Mutations at the interface between a nanobody and an archease

The target was an archease domain-containing protein from Candidatus Kaiserbacteria.

Target sequence: MSYSFHEHTADVRMHVESKSFPALFRQSLLGVFEFLRPIALPPKVEHTIDVRSPDSSALLVDFLNEALSQALANKETYDSVQFLSLHSGALRAKLRGHRISSFGEDIKAITYHEAKVQQDEKGVWHAHIVFDI

Starting nanobody, numbered sequentially along the chain: QVQLQESGGGSVQAGGSLKLSCAASGRTLSDYSVGWFRQAPGQDREFVATILLNGITIYADSVKGRFTISRDNAKNTGYLQMNSLKPEDTAVYYCAATRPLRGRVGPNKRYWGQGTQVTVSS

A model of the two together, with the target as the first chain:
Amino acid sequence: MSYSFHEHTADVRMHVESKSFPALFRQSLLGVFEFLRPIALPPKVEHTIDVRSPDSSALLVDFLNEALSQALANKETYDSVQFLSLHSGALRAKLRGHRISSFGEDIKAITYHEAKVQQDEKGVWHAHIVFDI
Amino acid sequence: QVQLQESGGGSVQAGGSLKLSCAASGRTLSDYSVGWFRQAPGQDREFVATILLNGITIYADSVKGRFTISRDNAKNTGYLQMNSLKPEDTAVYYCAATRPLRGRVGPNKRYWGQGTQVTVSS
């Protein structure tokens, strides 16, 4: 029965291109929160996060999930990030944004399924990320 | 307020192609993310694809590799190229324009077109 599956486990795929590794992470974060369609409130917020992962693809997934987890727990949206450090397996970052009243869309998780971070022959960075919505 | 009008729908055999257009008026589309949604009879409206201001594209898994979203800001128009169409793609397709916050407070307002019918026969 596929109808129940679609009501609980829809997937979408995001593709991000950027000129640098930090910009790839920044743009991916912005894509997630733009997809969510927040209703932002005036109070500003800031959080520092630390993420460690086995490789760059996992690092992006773990970074996005940490940001999503913070946003859902605290009712916040993020529209900028400052990387204090960013390497292939670890990052420390400040997330900045606003309190929200609600999101217009839902993301259950950023998945590791087919997640890929790579640099192409022209030096352009690519991320392919699957959301479970 | 931005006003949206879809065109390019119609009937096609399975395996065929259609290109949908979403013409915007009243406001420049360059300030909006453009999305496509669809609704089959008796079903909820389903996300198909979006192209964000920075060029990020997001697709439903069901249309990956078959559909391509694009925009032409000079023509104030968004597009959805649909290839390898299947009977399950039959639906009314809606264009949506969403004004992203980009550091502003308030809602992420979304505006809808009237829809265009796509019918894929086997």

All structures were computed rather than measured, and each change in binding reflects how a predictive model rated that mutant's interface.

The first mutant carried P107→D and N108→Y in the nanobody's CDR3. P107 had rested on the target's I39, while N108 had packed against target R37 and hydrogen-bonded to it and to P38. The mutant came out far behind the starting design in the prediction. It could not be placed reliably on the target, so no new contacts could be read. One possible cause was the exchange of a rigid proline for a charged residue beside a hydrophobic side chain.

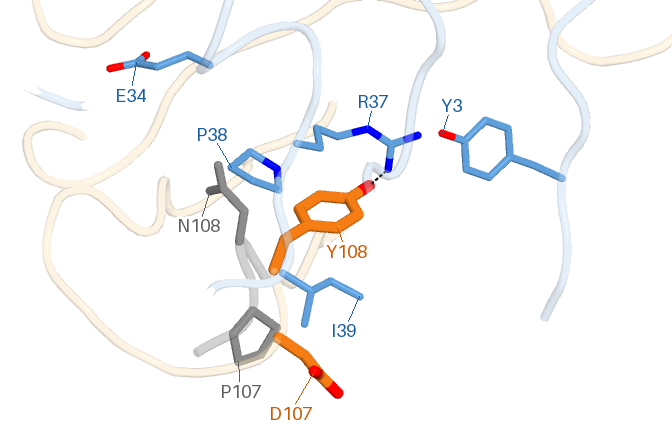
P107→D and N108→Y near target R37, P38 and I39, with old side chains gray, new ones orange and target residues blue. These views use one predicted model apiece and draw its polar contacts as dashes; the description keeps to bonds found in a majority of the models.

R102→S and R110→K altered two CDR3 arginines. R102 had formed a salt bridge with the target's E34, and R110 with target E105, while also lying against the similarly charged R37. The prediction put this pair far behind, with no dependable binding geometry. Serine may have been too short to reach the target, and lysine kept a positive charge at position 110, but their effects were not separated.

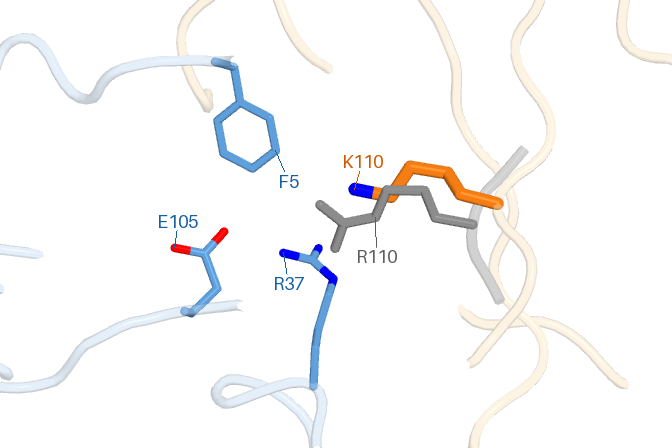
R110→K with target F5, R37 and E105.

The next mutant combined G55→N and T57→F in CDR2 with N108→Y. G55 had lacked a steady contact, T57 had shared a backbone hydrogen bond with the target's H15, and N108 had held target R37 and P38. This combination came out ahead in the prediction and became the parent, the design on which further mutations were made.

N55 now packed on target E17 and hydrogen-bonded to its backbone. F57 kept the backbone bond and laid its ring over target H15 and E17, while Y108 hydrogen-bonded to target E34 and packed on E34, R37 and P38. Fuller coverage of the target's strand plausibly helped offset the lost bond between binder N54 and target Q27, although no single mutation could be credited.

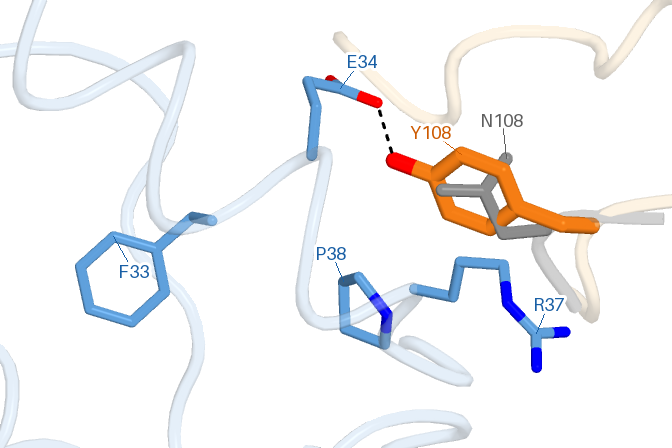
N108→Y with target F33, E34, R37 and P38.

L52→M, F57→L and V105→R were then made together. L52 in CDR2 had touched the target's helix at E34, F57 had covered target H15 and E17, and V105 in CDR3 had sat on target L41 and P42. The mutant fell far behind its parent in the prediction, and its position on the target was uncertain. Losing the flat ring or bringing a charge to a hydrophobic patch could each have contributed.

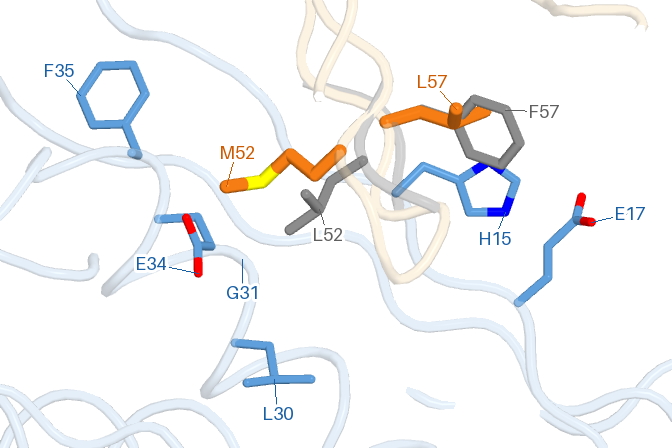
L52→M and F57→L overlaid on the parent's pose, near target H15, E17 and E34.

Two hydrophobic CDR2 residues were changed in L52→F and I56→L. L52 had lain against target E34, and I56 against target M14, V16, Q27 and G31, where strand meets helix. In the prediction, the result was far behind the parent. Both new side chains kept the same partners, although binder F57 lost its packing on target E17. These contacts hardly explained so large a drop; altered shapes may have disturbed the fit along the strand.

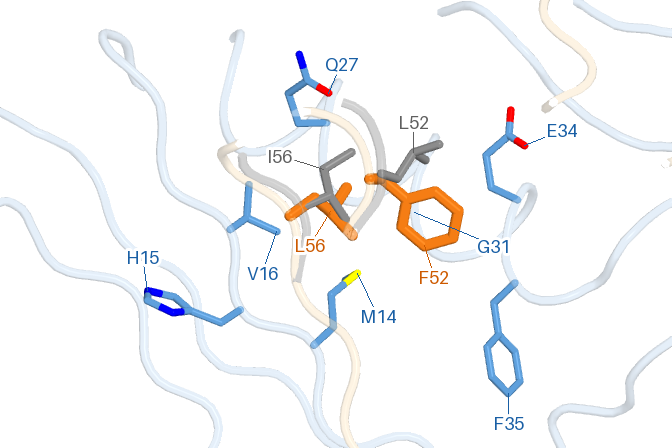
L52→F and I56→L among target M14, V16, Q27, G31 and E34.

In CDR3, L101→V was paired with R110→Y. The parent's L101 had packed on target P38, and its R110 had stood close to the positive charge of target R37. The pair finished ahead in the prediction, and both mutations were carried forward. V101 packed on target E34, Y110 on target R37, and binder R102 gained a contact with target D79. Replacing a repelling charge with a ring that could lie against arginine was a likely benefit, though the valine may also have contributed.

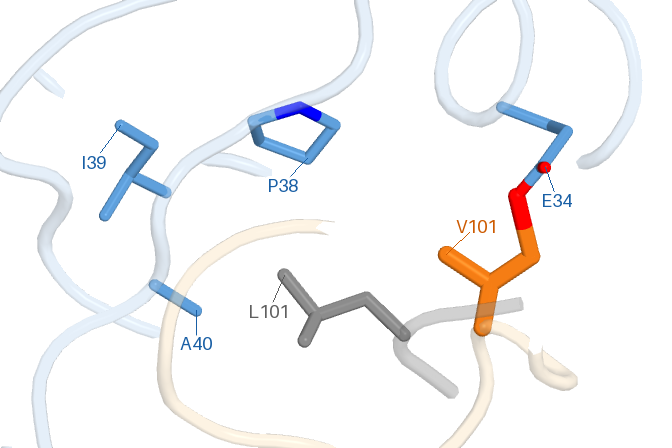
L101→V with target E34, P38, I39 and A40.

V105→A and P107→D affected the part of CDR3 alongside a target loop, where V105 had covered L41 and P42 and P107 had grazed I39. This mutant came out behind in the prediction. A105 only brushed target I39, and D107 had no stable partner. The nanobody's framework gained contacts with target Y3 and H8 while its L52 and V101 left target E34, suggesting that it had shifted as its hydrophobic hold on the loop diminished.

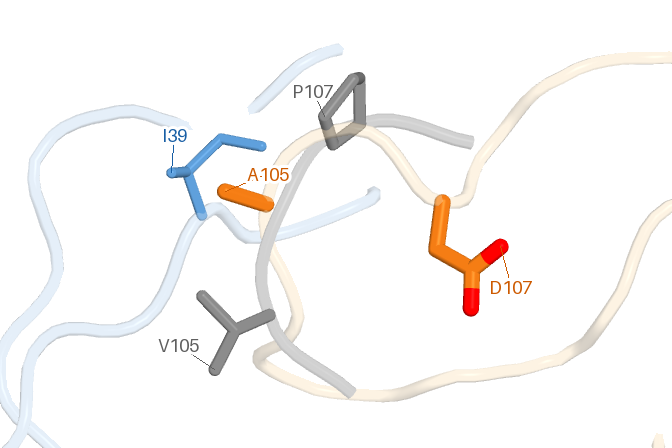
V105→A and P107→D near target I39, with the parent overlaid on the mutant's pose.

Another mutant joined Y59→S in CDR2 to V105→L and Y108→I. Y59 had paired through its backbone with target R13, V105 had contacted target L41 and P42, and Y108 had bonded to target E34 while resting on R37 and P38. The prediction left it far behind the parent. No trustworthy complex emerged, so the contacts could not show which mutation was responsible.

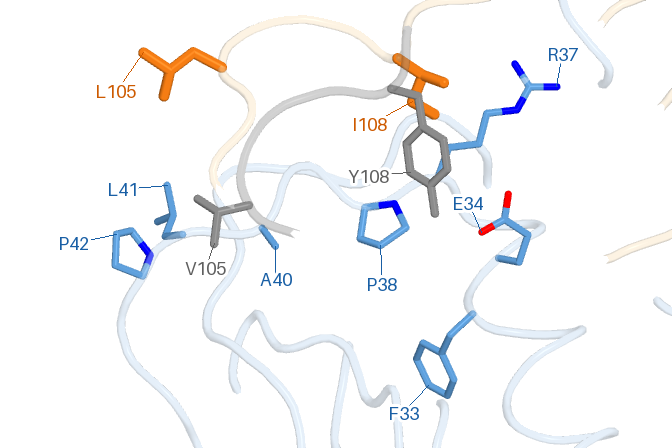
V105→L and Y108→I overlaid on the parent's pose, near target E34, R37, L41 and P42.

S33→T in CDR1 was tested with Y110→D. S33 had made only glancing contact with target E34, and Y110 had packed on target R37. Coming out ahead in the prediction, this mutant became the new parent. T33 remained marginal, whereas D110 formed a salt bridge with target R37; binder Y108 lost its hydrogen bond to target E34. Position 110 had now passed from positive through neutral to negative beside an arginine, which made charge complementarity a reasonable explanation, though each step included another mutation.

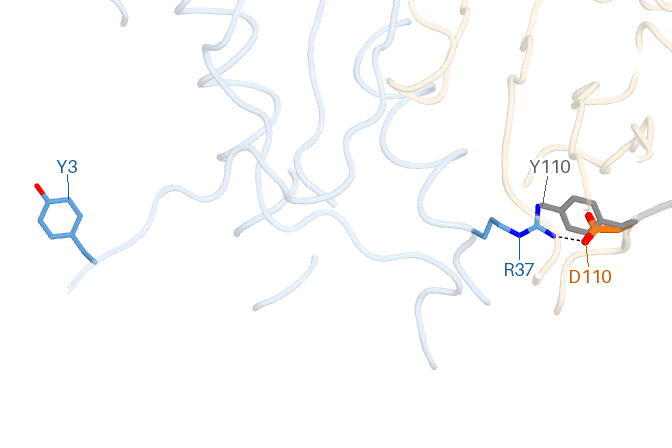
Y110→D with target Y3 and R37.

T33→I and F57→L followed. T33 had scarcely reached target E34, while F57 had spanned target H15 and E17. The mutant landed far behind in the prediction. I33 did pack on target E34, but L57 retained only the backbone bond to target H15, and binder N55 lost its bonds and packing with target E17. The aromatic ring had probably both covered the strand and supported the neighbouring turn.

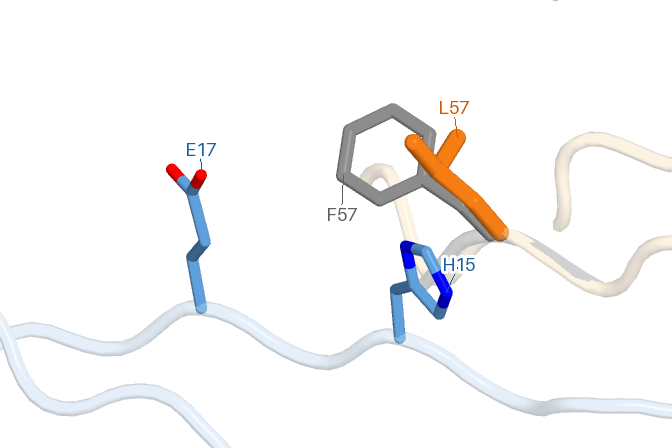
F57→L with target H15 and E17.

N55→G and Y108→N restored two starting residues. In the parent, N55 had packed on target E17 and hydrogen-bonded to both E17 and Q27, and Y108 had leaned on target R37. The double reversion came out behind in the prediction. G55 kept just the bond between its backbone and that of target E17, and N108 only skimmed target R37 and P38. The smaller residues apparently gave up useful contact at one or both sites.

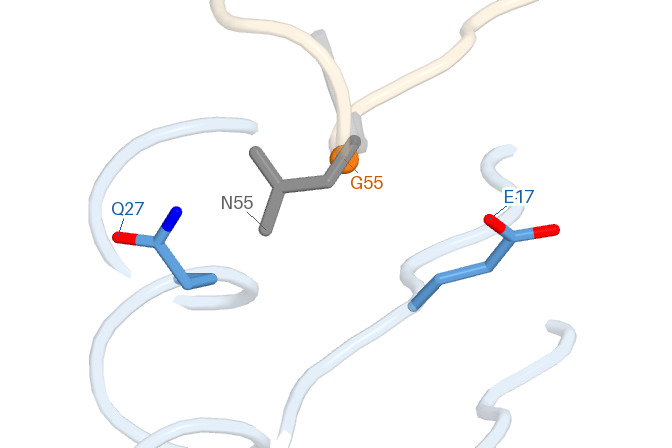
N55→G with target E17 and Q27.

Within CDR3, P100→V accompanied R102→W. P100 had been at the fringe of target E34, and R102 had packed on target L30 and D79. The prediction placed the mutant about level with the parent, which was retained. V100 stayed peripheral and W102 took over the arginine's partners, suggesting that in this background a large side chain mattered more at position 102 than a positive charge.

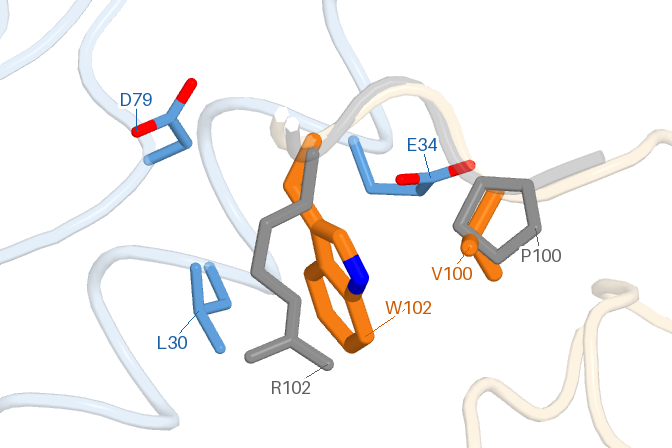
P100→V and R102→W with target L30, E34 and D79.

I56→L, I58→G and P100→Y were introduced together. I56 had packed on target M14, V16 and Q27, its CDR2 neighbour I58 on target V12, M14 and F35, and P100 had lightly met target E34. This mutant trailed far behind in the prediction and had no well-defined placement. Glycine removed the side chain from a hydrophobic cluster, a likely cost, although the other mutations could not be excluded.

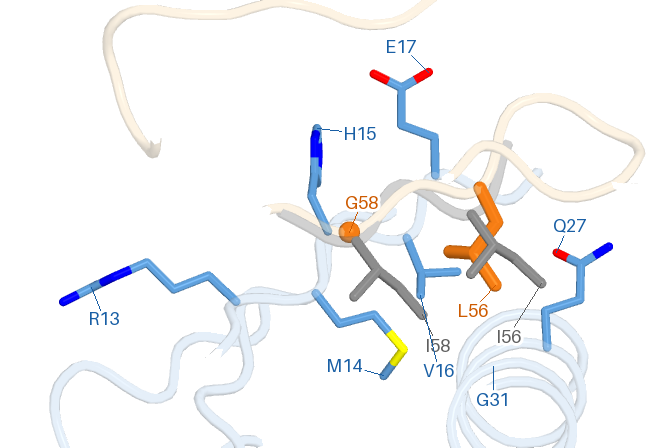
I56→L and I58→G overlaid on the parent's pose, near target M14, V16 and Q27.

L52→F was next combined with Y59→D. L52 had contacted target E34, and Y59 had made a backbone bond to target R13. The two came out far behind in the prediction. F52 spread over target G31, E34 and F35, and D59 kept its backbone bond and added a hydrogen bond to target H15. However, binder N55, F57 and D61 lost interactions with target Q27, E17 and R13, respectively. The larger ring may have displaced CDR2, or the added acid may have disturbed the nearby salt bridge.

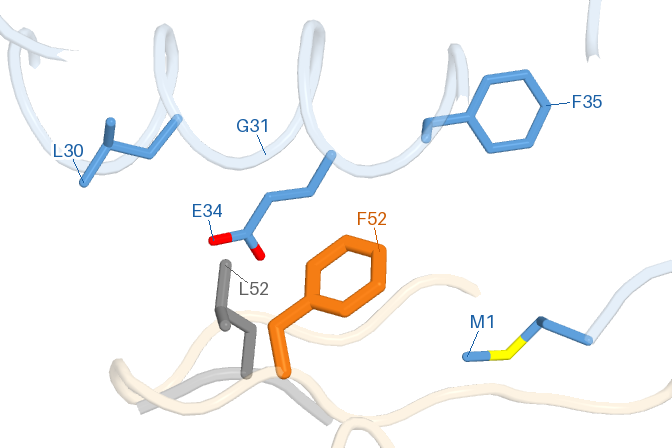
L52→F with target L30, G31, E34 and F35.

L52→S and Y108→W shrank one side chain and enlarged another, which had packed on target E34 and R37, respectively. In the prediction this mutant ended behind the parent. W108 packed on target E34, R37 and P38 and bonded to the backbone of P38, but S52 hardly reached the helix, and binder N55 and V101 lost hydrogen bonds. Extra contact in CDR3 seemingly did not make up for the looser fit elsewhere.

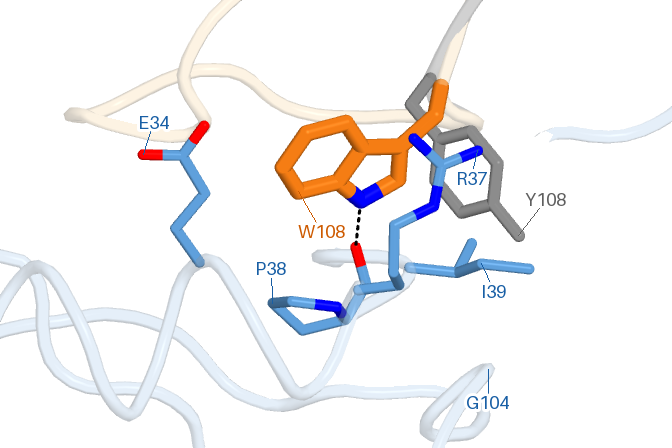
Y108→W with target E34, R37 and P38.

Y108→Q and D110→Q changed two partners of target R37, the first of which had packed against it and the second formed a salt bridge. The mutant came out neither clearly ahead nor behind in the prediction, and the parent was kept. Q108 barely reached the arginine and Q110 had no steady contact, but binder T98 and V101 now packed on it, and P107 on target I39. These contacts may have compensated, so the salt bridge did not appear indispensable.

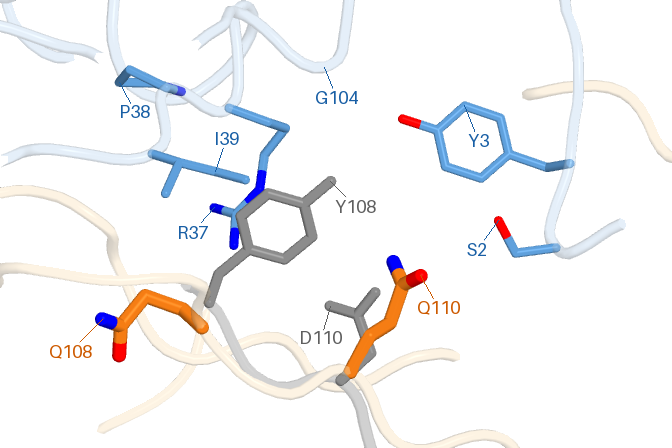
Y108→Q and D110→Q near target R37, P38 and I39.

T33→I was also tried with Y108→K, replacing a faint contact with target E34 and a ring packed on target R37. Mutant and parent were roughly even in the prediction, and neither mutation was adopted. I33 packed on target E34, while K108 formed a salt bridge with that glutamate but lay near target R37, so attraction and repulsion may have cancelled. The tolerance of I33 here pointed to F57→L as the likelier cause of the earlier loss with T33→I.

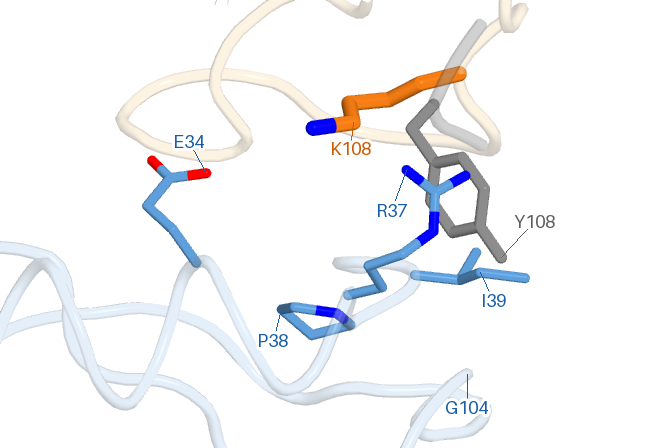
Y108→K with target E34, R37 and P38.

I58→Y, V101→K and D110→Q involved both CDR2 and CDR3. I58 had sat among target V12, M14 and F35, V101 had engaged target E34 and P38, and D110 had paired with target R37. The prediction ranked the mutant far behind, without a credible arrangement of the complex. Since Q110 had been tolerated in another combination, crowding by the tyrosine or the new charge at position 101 seemed the more probable cause.

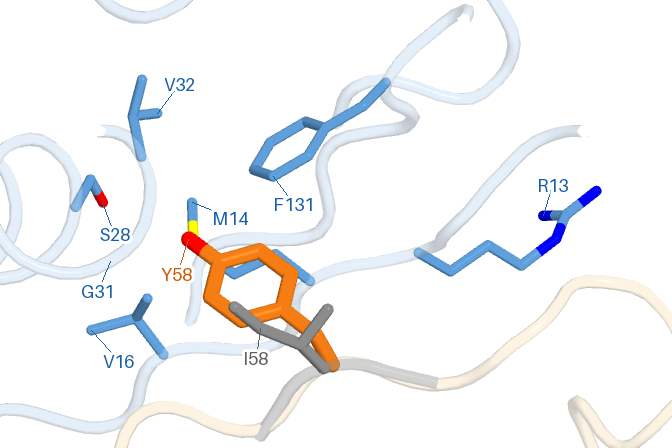
I58→Y overlaid on the parent's pose, near target M14, G31, V32 and F131.

The best design overall carried S33→T, G55→N, T57→F, L101→V, N108→Y and R110→D. It came out far ahead of the starting nanobody in the prediction, with a confidently modelled interface.

Final sequence: QVQLQESGGGSVQAGGSLKLSCAASGRTLSDYTVGWFRQAPGQDREFVATILLNNIFIYADSVKGRFTISRDNAKNTGYLQMNSLKPEDTAVYYCAATRPVRGRVGPYKDYWGQGTQVTVSS

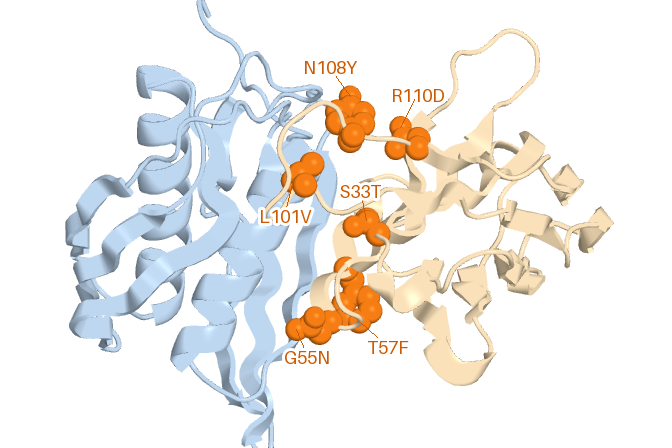
The final complex, with the target pale blue, the nanobody pale orange and side chains that differ from the start as orange spheres.

The predictions favored a binder whose backbone, at positions 55, 57, 59 and 61, paired with the target's strand at E17, H15, R13 and D11. Along this segment they preferred asparagine at 55, an aromatic ring at 57, and isoleucines at 56 and 58 against the hydrophobic surface around target M14. Leucine at binder position 52 met the adjacent helix, while framework D61 and K64, which were never varied, formed salt bridges with target R13 and E114.

In CDR3, the predictions favored valines at 101 and 105, facing target E34 and P38 and target L41 and P42 respectively, a large side chain at 102, and an acidic or neutral residue at 110 beside target R37. Binder positions 33, 100 and 108 allowed more variety. The changes to avoid, each inferred from mutants with several mutations, were leucine at 56 or 57, glycine or tyrosine at 58, aspartate at 107, a positive charge at 110, and the tested replacements of L52, Y59 and V105. Added local contacts brought no predicted gain when CDR2 lost part of its hold on the target's strand.